Design review of a minibinder against a bacterial DNA polymerase beta domain protein region

The target was a DNA polymerase beta domain protein region from bacteria.

Target sequence: MKTPLALPIKIPIVKLKDFCQRNEIDKLSLFGSVLREDFTPESDVDLLVEFAKGKTPGLAIVDLQDELSQMLGREVDLRTPAELSHFFRERVLSEAVIIYAKN

Starting binder sequence: MSRFRRFRRLTERERELLEEAYEISRVIREYLLFDGGEDRRILRRFMKRLDRYYLRALRENSRRYYFRFLRSYDRLFRAYEERRR

The two are predicted to dock like this:
Amino acid sequence: MKTPLALPIKIPIVKLKDFCQRNEIDKLSLFGSVLREDFTPESDVDLLVEFAKGKTPGLAIVDLQDELSQMLGREVDLRTPAELSHFFRERVLSEAVIIYAKN
Amino acid sequence: MSRFRRFRRLTERERELLEEAYEISRVIREYLLFDGGEDRRILRRFMKRLDRYYLRALRENSRRYYFRFLRSYDRLFRAYEERRR
Repeated sequence: MKTPLALPIKIPIVKLKDFCQRNEIDKLSLFGSVLREDFTPESDVDLLVEFAKGKTPGLAIVDLQDELSQMLGREVDLRTPAELSHFFRERVLSEAVIIYAKN
Repeated sequence: MSRFRRFRRLTERERELLEEAYEISRVIREYLLFDGGEDRRILRRFMKRLDRYYLRALRENSRRYYFRFLRSYDRLFRAYEERRR
């Protein structure tokens, strides 16, 4: 975990850990406006997810996004690294704040 | 202030792309249902979400829902490409 920022959202750590373990997630990180001053009550929470090798869920990712939205009480926009713009991928990966990492 | 309102609305080009992508998505969903590779319940839930984003992008003239639609469309297209292989 890089920096314990004063995040504008509350993250239920125990529930999050259980969710990530059940869904074969290796790493889950915050990125985007939630890390900046321009985050608002209407902003989506951008989450970057990295699944264990070979465990990407395909279209079922919609269910994971919905479950995370319920958990955080806000709309979640869940993306994998492959879904980040090639031009911005490295920047996002370097600036993302890890909220869960497998061992 | 009204300047920023203009950038939040869909352009004519964005509306055209939205309609084109939505039409293609209907063809792709029929392929995926016929192919039988995807769990039908998951596909239906995904499709309902895609339809909702499309309708909200149009009704609300919303770039937020336009971009959510496009990302969901990309996921659908990738699932199609993986099955077509």

All structures and binding outcomes here were computed predictions, and none was measured in an assay.

Introducing R68H into the binder decreased its predicted affinity for the target. In the starting design, which served as the reference, Arg68 on the binder's third helix formed salt bridges with the target's loop residues Asp44 and Glu75. With histidine, the model could not place the binder reliably. Histidine is shorter and mostly neutral, so it probably could not pair with those acids as arginine had.

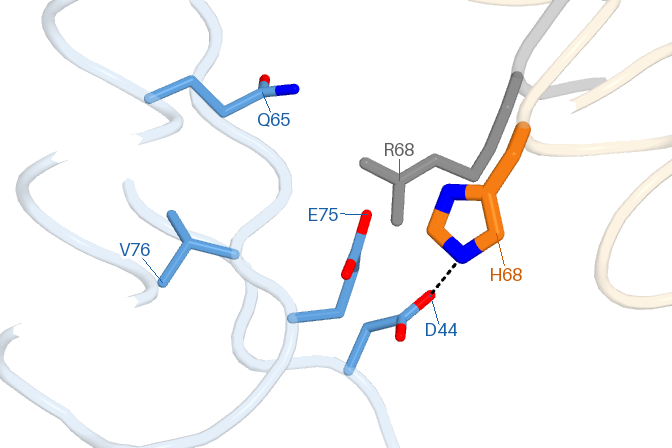
R68H near target Asp44 and Glu75, with the old side chain in gray, the new one in orange and target residues in blue. The close-ups each come from a single predicted structure, whose polar contacts are dashed; the discussion ignores those that don't recur across predictions.

Swapping in F46L left a weaker binder in the prediction. Phe46, on the binder's second helix, had rested against Leu59 and Val62, a hydrophobic patch on a target helix. The leucine variant had no dependable binding mode. Leucine is also hydrophobic, which suggested that the patch needed the size or flat face of the ring.

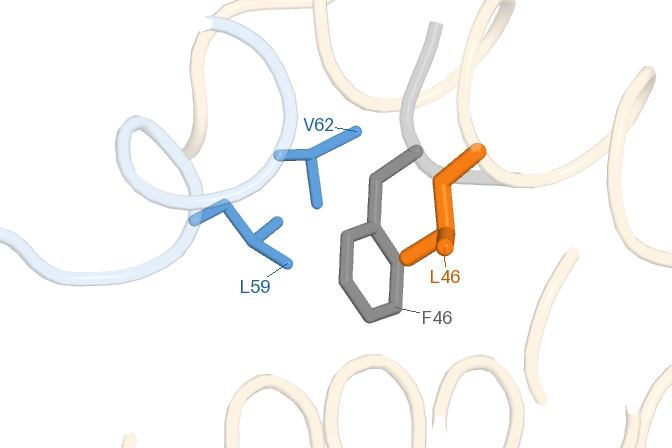
F46L beside target Leu59 and Val62.

The model indicated that R75A greatly weakened the interface. Arg75, on the binder's third helix, had packed against target Ile61, hydrogen bonded to the backbone of Leu78 and formed a salt bridge with Glu83. Alanine's methyl group has neither the reach nor the polar groups for those roles, which probably explained why the complex became uncertain.

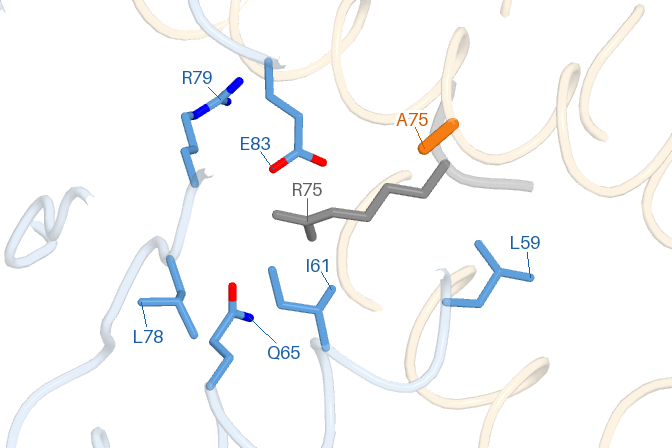
R75A with target Ile61, Leu78 and Glu83.

R75V was expected to leave the binder holding the target less tightly, and again no reliable arrangement emerged. Valine offers more nonpolar surface than alanine, but it is still short and uncharged. It seemed unable to replace the links from the binder's Arg75 to the target's Leu78 backbone and Glu83.

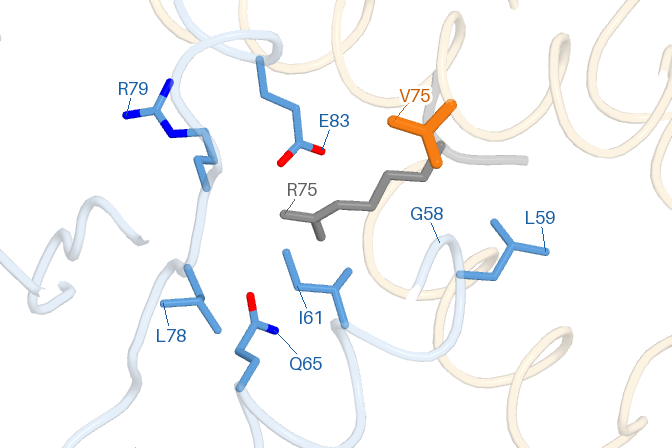
R75V among target Ile61, Leu78 and Glu83.

For the R78I variant, the predicted verdict was a roughly equivalent binder. Arg78, on the binder's third helix, had only grazed target Glu83, and isoleucine made no lasting contact. Elsewhere, the binder's Arg49 and Arg52 gained salt bridges with target Glu75, without a clear net benefit. Position 78 appeared peripheral, and the mutation was not kept.

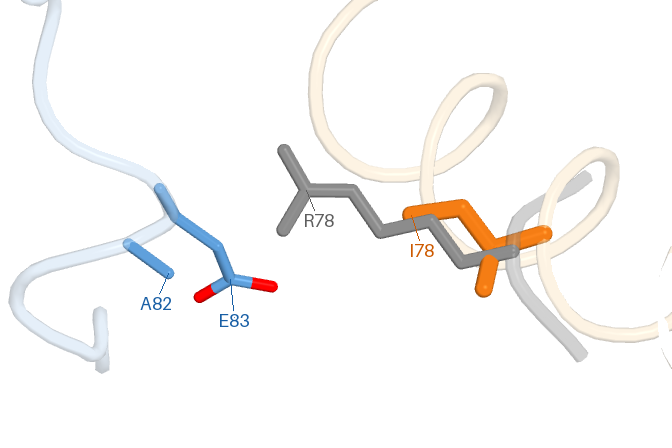
R78I near target Ala82 and Glu83.

Introducing R68M sharply decreased the computed affinity and left the binder's placement unresolved. Methionine keeps much of arginine's length and flexibility, but cannot form its salt bridges with target Asp44 and Glu75. Together with the histidine variant, this suggested that binder position 68 needed a positive charge and that length alone was insufficient.

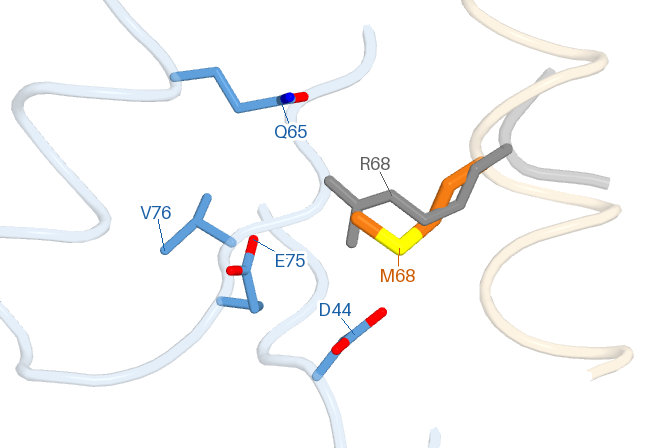
R68M near target Asp44 and Glu75.

Swapping in E38Q gave about an equally good binder in the model. Glu38, in a binder loop, had lain against target Leu59, and glutamine did the same. The two side chains are similar in size and shape, so the negative charge apparently mattered little beside this nonpolar residue. The starting design remained the reference.

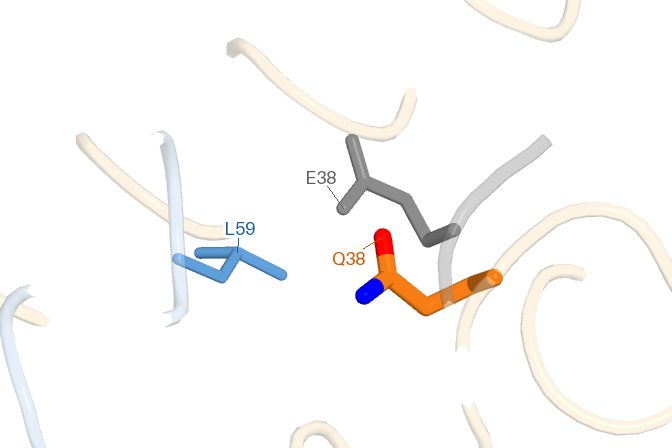
E38Q next to target Leu59.

According to the model, R75F weakened the interface. No trustworthy complex replaced the one in which the binder's Arg75 had touched target Ile61, Leu78 and Glu83. A phenyl ring could in principle pack against isoleucine, but it offers no hydrogen bond donor or charge. Hydrophobic bulk therefore seemed a poor substitute for arginine's polar tip.

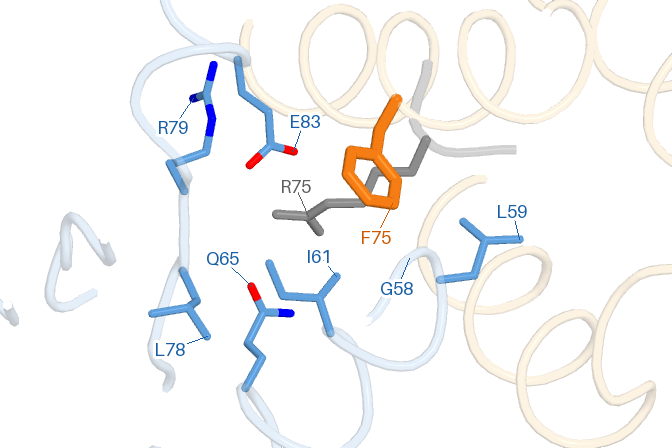
R75F with target Ile61, Leu78 and Glu83.

L70F probably left binding about as tight as before, going by the prediction. Although position 70 lay on the binder's third helix close to interface residues, neither leucine nor phenylalanine engaged the target consistently. The larger side chain apparently had nothing on the target to act on, and it was not adopted.

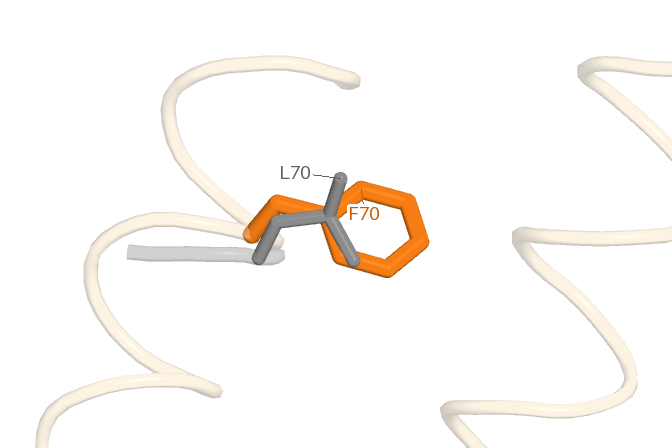
L70F, with no target residue close enough to be drawn.

The computed verdict on R71N was a binder comparable to the reference. Arg71, on the binder's third helix, had formed a salt bridge with Asp77 on a target strand, while also lying against the like-charged Arg79. Asparagine packed against target Arg79 and Glu83, and the binder shifted. Its Arg49 and Arg52 gained salt bridges with target Glu75, and its Arg68 gained packing against Asp44, while its Arg64 lost the salt bridge to Asp44. Relief of repulsion and the new contacts may have offset the losses. The reference was unchanged.

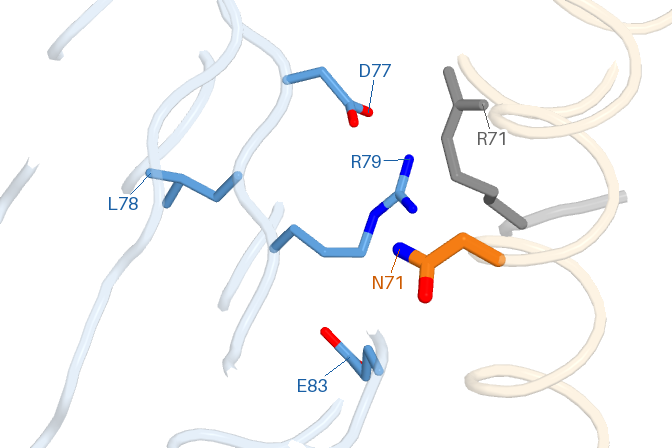
R71N near target Asp77, Arg79 and Glu83.

Introducing E38Y greatly increased the predicted affinity. Where the binder's glutamate had only packed against target Leu59, tyrosine both packed there and hydrogen bonded to the Leu59 backbone. The binder's Arg71 also gained contact with target Glu83. Since glutamine had changed little, removing the charge was unlikely to explain the gain. More plausibly, the aromatic ring suited the leucine while the hydroxyl provided a polar anchor. This variant became the reference.

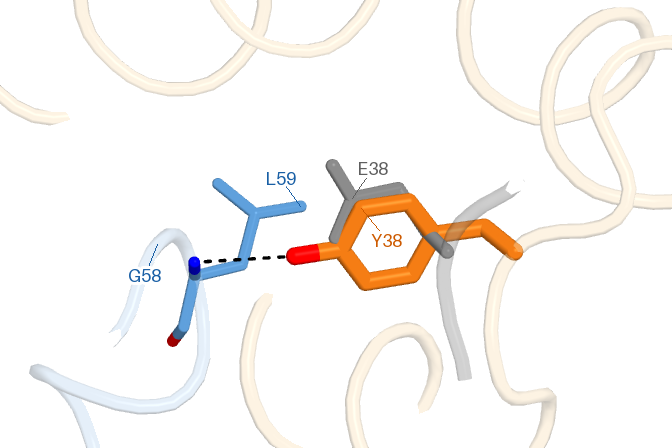
E38Y beside target Gly58 and Leu59.

Swapping F46V into that reference produced a much weaker binder in the prediction, with no well-defined position on the target. The binder's Phe46 had covered target Leu59 and Val62, and the short, branched valine probably could not span them. Valine also favors helices less. As with leucine, a smaller aliphatic side chain did not stand in for the ring.

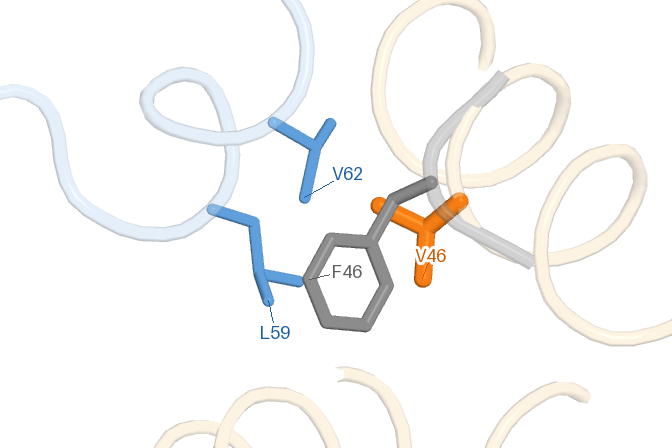
F46V beside target Leu59 and Val62.

The model suggested that R75K weakened the interface, even though lysine kept arginine's contacts with target Ile61, the Leu78 backbone and Glu83. The binder's Tyr53 switched its hydrogen bond from target Gln65 to Glu75, its Arg68 gained packing against Glu75, and its Arg71 gained packing against Asp77 but lost it with Glu83. These contacts did not clearly explain the decline. Charge and reach seemed enough to hold the binder in place, while arginine's broader guanidinium group may have fitted the site better. Arg75 stayed.

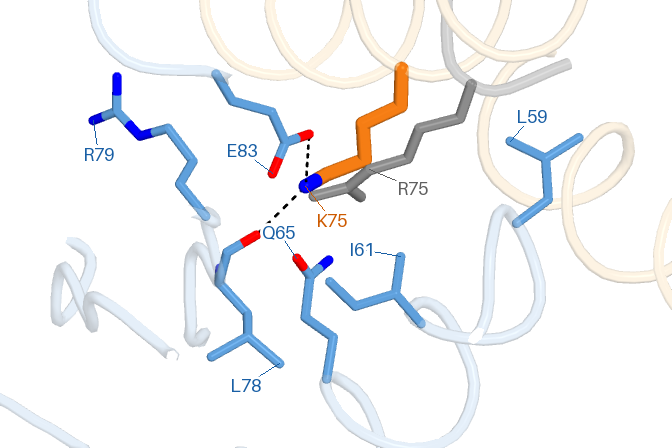
R75K with target Ile61, Leu78 and Glu83.

R64K was predicted to leave the binder gripping the target more tightly. Arg64, on the binder's third helix, had formed a salt bridge with target Asp44 in the starting design, but made only marginal contact in the current reference. Lysine formed that salt bridge again. Both residues are positive, so the benefit probably came from how the slimmer side chain placed its charge. R64K joined E38Y in the reference.

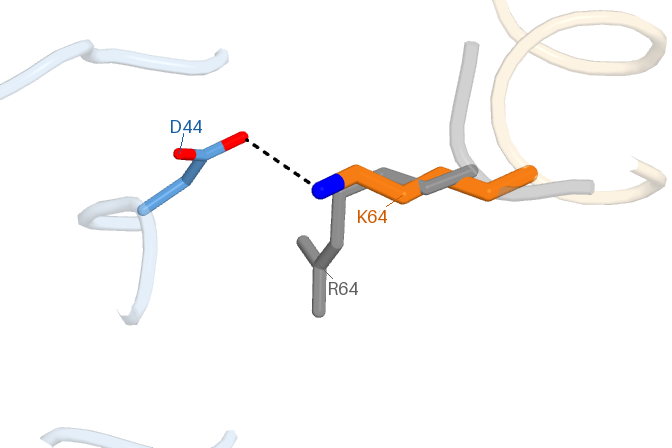
R64K next to target Asp44.

For S72W, the modelled verdict was an improved binder. Ser72, on the binder's third helix, had made no persistent contact, whereas tryptophan reached Val62 and Gln65 on the target helix. Its large ring probably filled space that serine had left open, extending the packing around Val62, which the binder's Phe46 and Arg49 already touched. The mutation was carried into the reference.

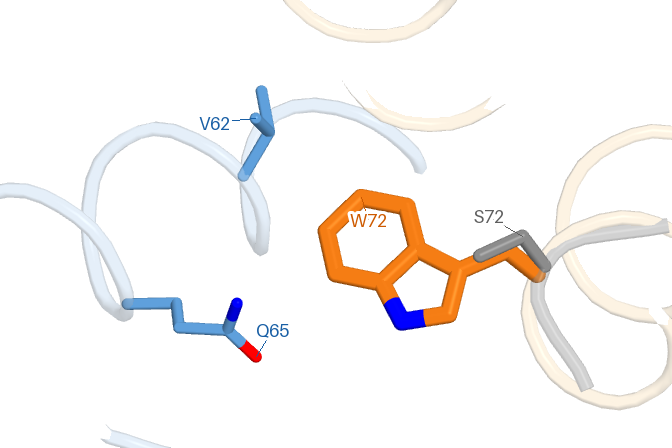
S72W beside target Val62 and Gln65.

Introducing L10I left the predicted affinity essentially unchanged. Position 10 lay in a binder loop, and neither leucine nor isoleucine had any sustained contact with the target. A conservative exchange outside the interface had little apparent means of affecting it, and Leu10 was retained.

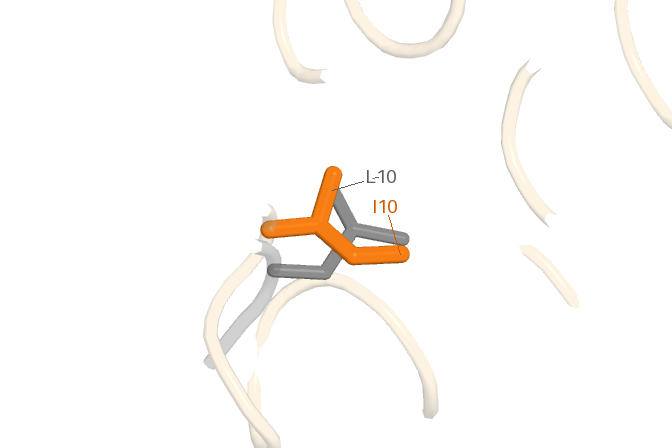
L10I, with no target residue near enough to be shown.

The best design overall carried E38Y, R64K and S72W. It was predicted to bind far better than the starting design, and its interface was modelled with confidence.

Final binder sequence: MSRFRRFRRLTERERELLEEAYEISRVIREYLLFDGGYDRRILRRFMKRLDRYYLRALRENSRKYYFRFLRWYDRLFRAYEERRR

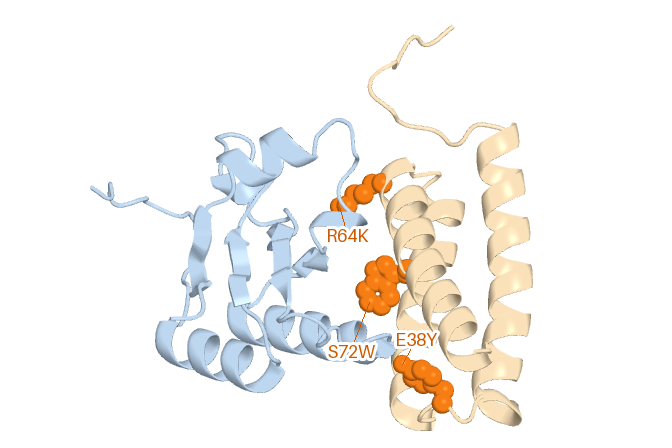
The whole final complex, with the target in pale blue, the binder in pale orange and the side chains that differ from the start as orange spheres.

The predictions favored large aromatic side chains against the target helix bearing Leu59 and Val62. On the binder, these were tyrosine at 38 for packing and a backbone hydrogen bond, phenylalanine at 46 across both residues, and tryptophan at 72 against Val62 and Gln65. Binder Ile42 and Ala79 also packed on Leu59, and Tyr53 hydrogen bonded to Gln65, although these positions were not varied.

Around that patch, the predictions favored long, positive side chains facing the target's acids. The binder did best with Arg75 reaching Ile61, the Leu78 backbone and Glu83, with Arg68 pairing with Asp44, Glu75 and Asp77, and with Lys64 meeting Asp44. Binder Arg45 paired with target Asp63, and Arg49 with Asp66 and Glu75, though neither was tested by mutation. Lysine and arginine were not interchangeable, since lysine was preferred at 64 and arginine at 75.

The changes the predictions disfavored were smaller aliphatic residues at binder position 46, loss of the positive charge at 68, and every replacement tried for Arg75. Position 71, beside the target's own Arg79, tolerated asparagine, and the mutations tried at 10, 70 and 78 made little difference. The predicted gains came from keeping Phe46, Arg68 and Arg75 while giving lightly engaged positions a side chain suited to the neighboring target surface.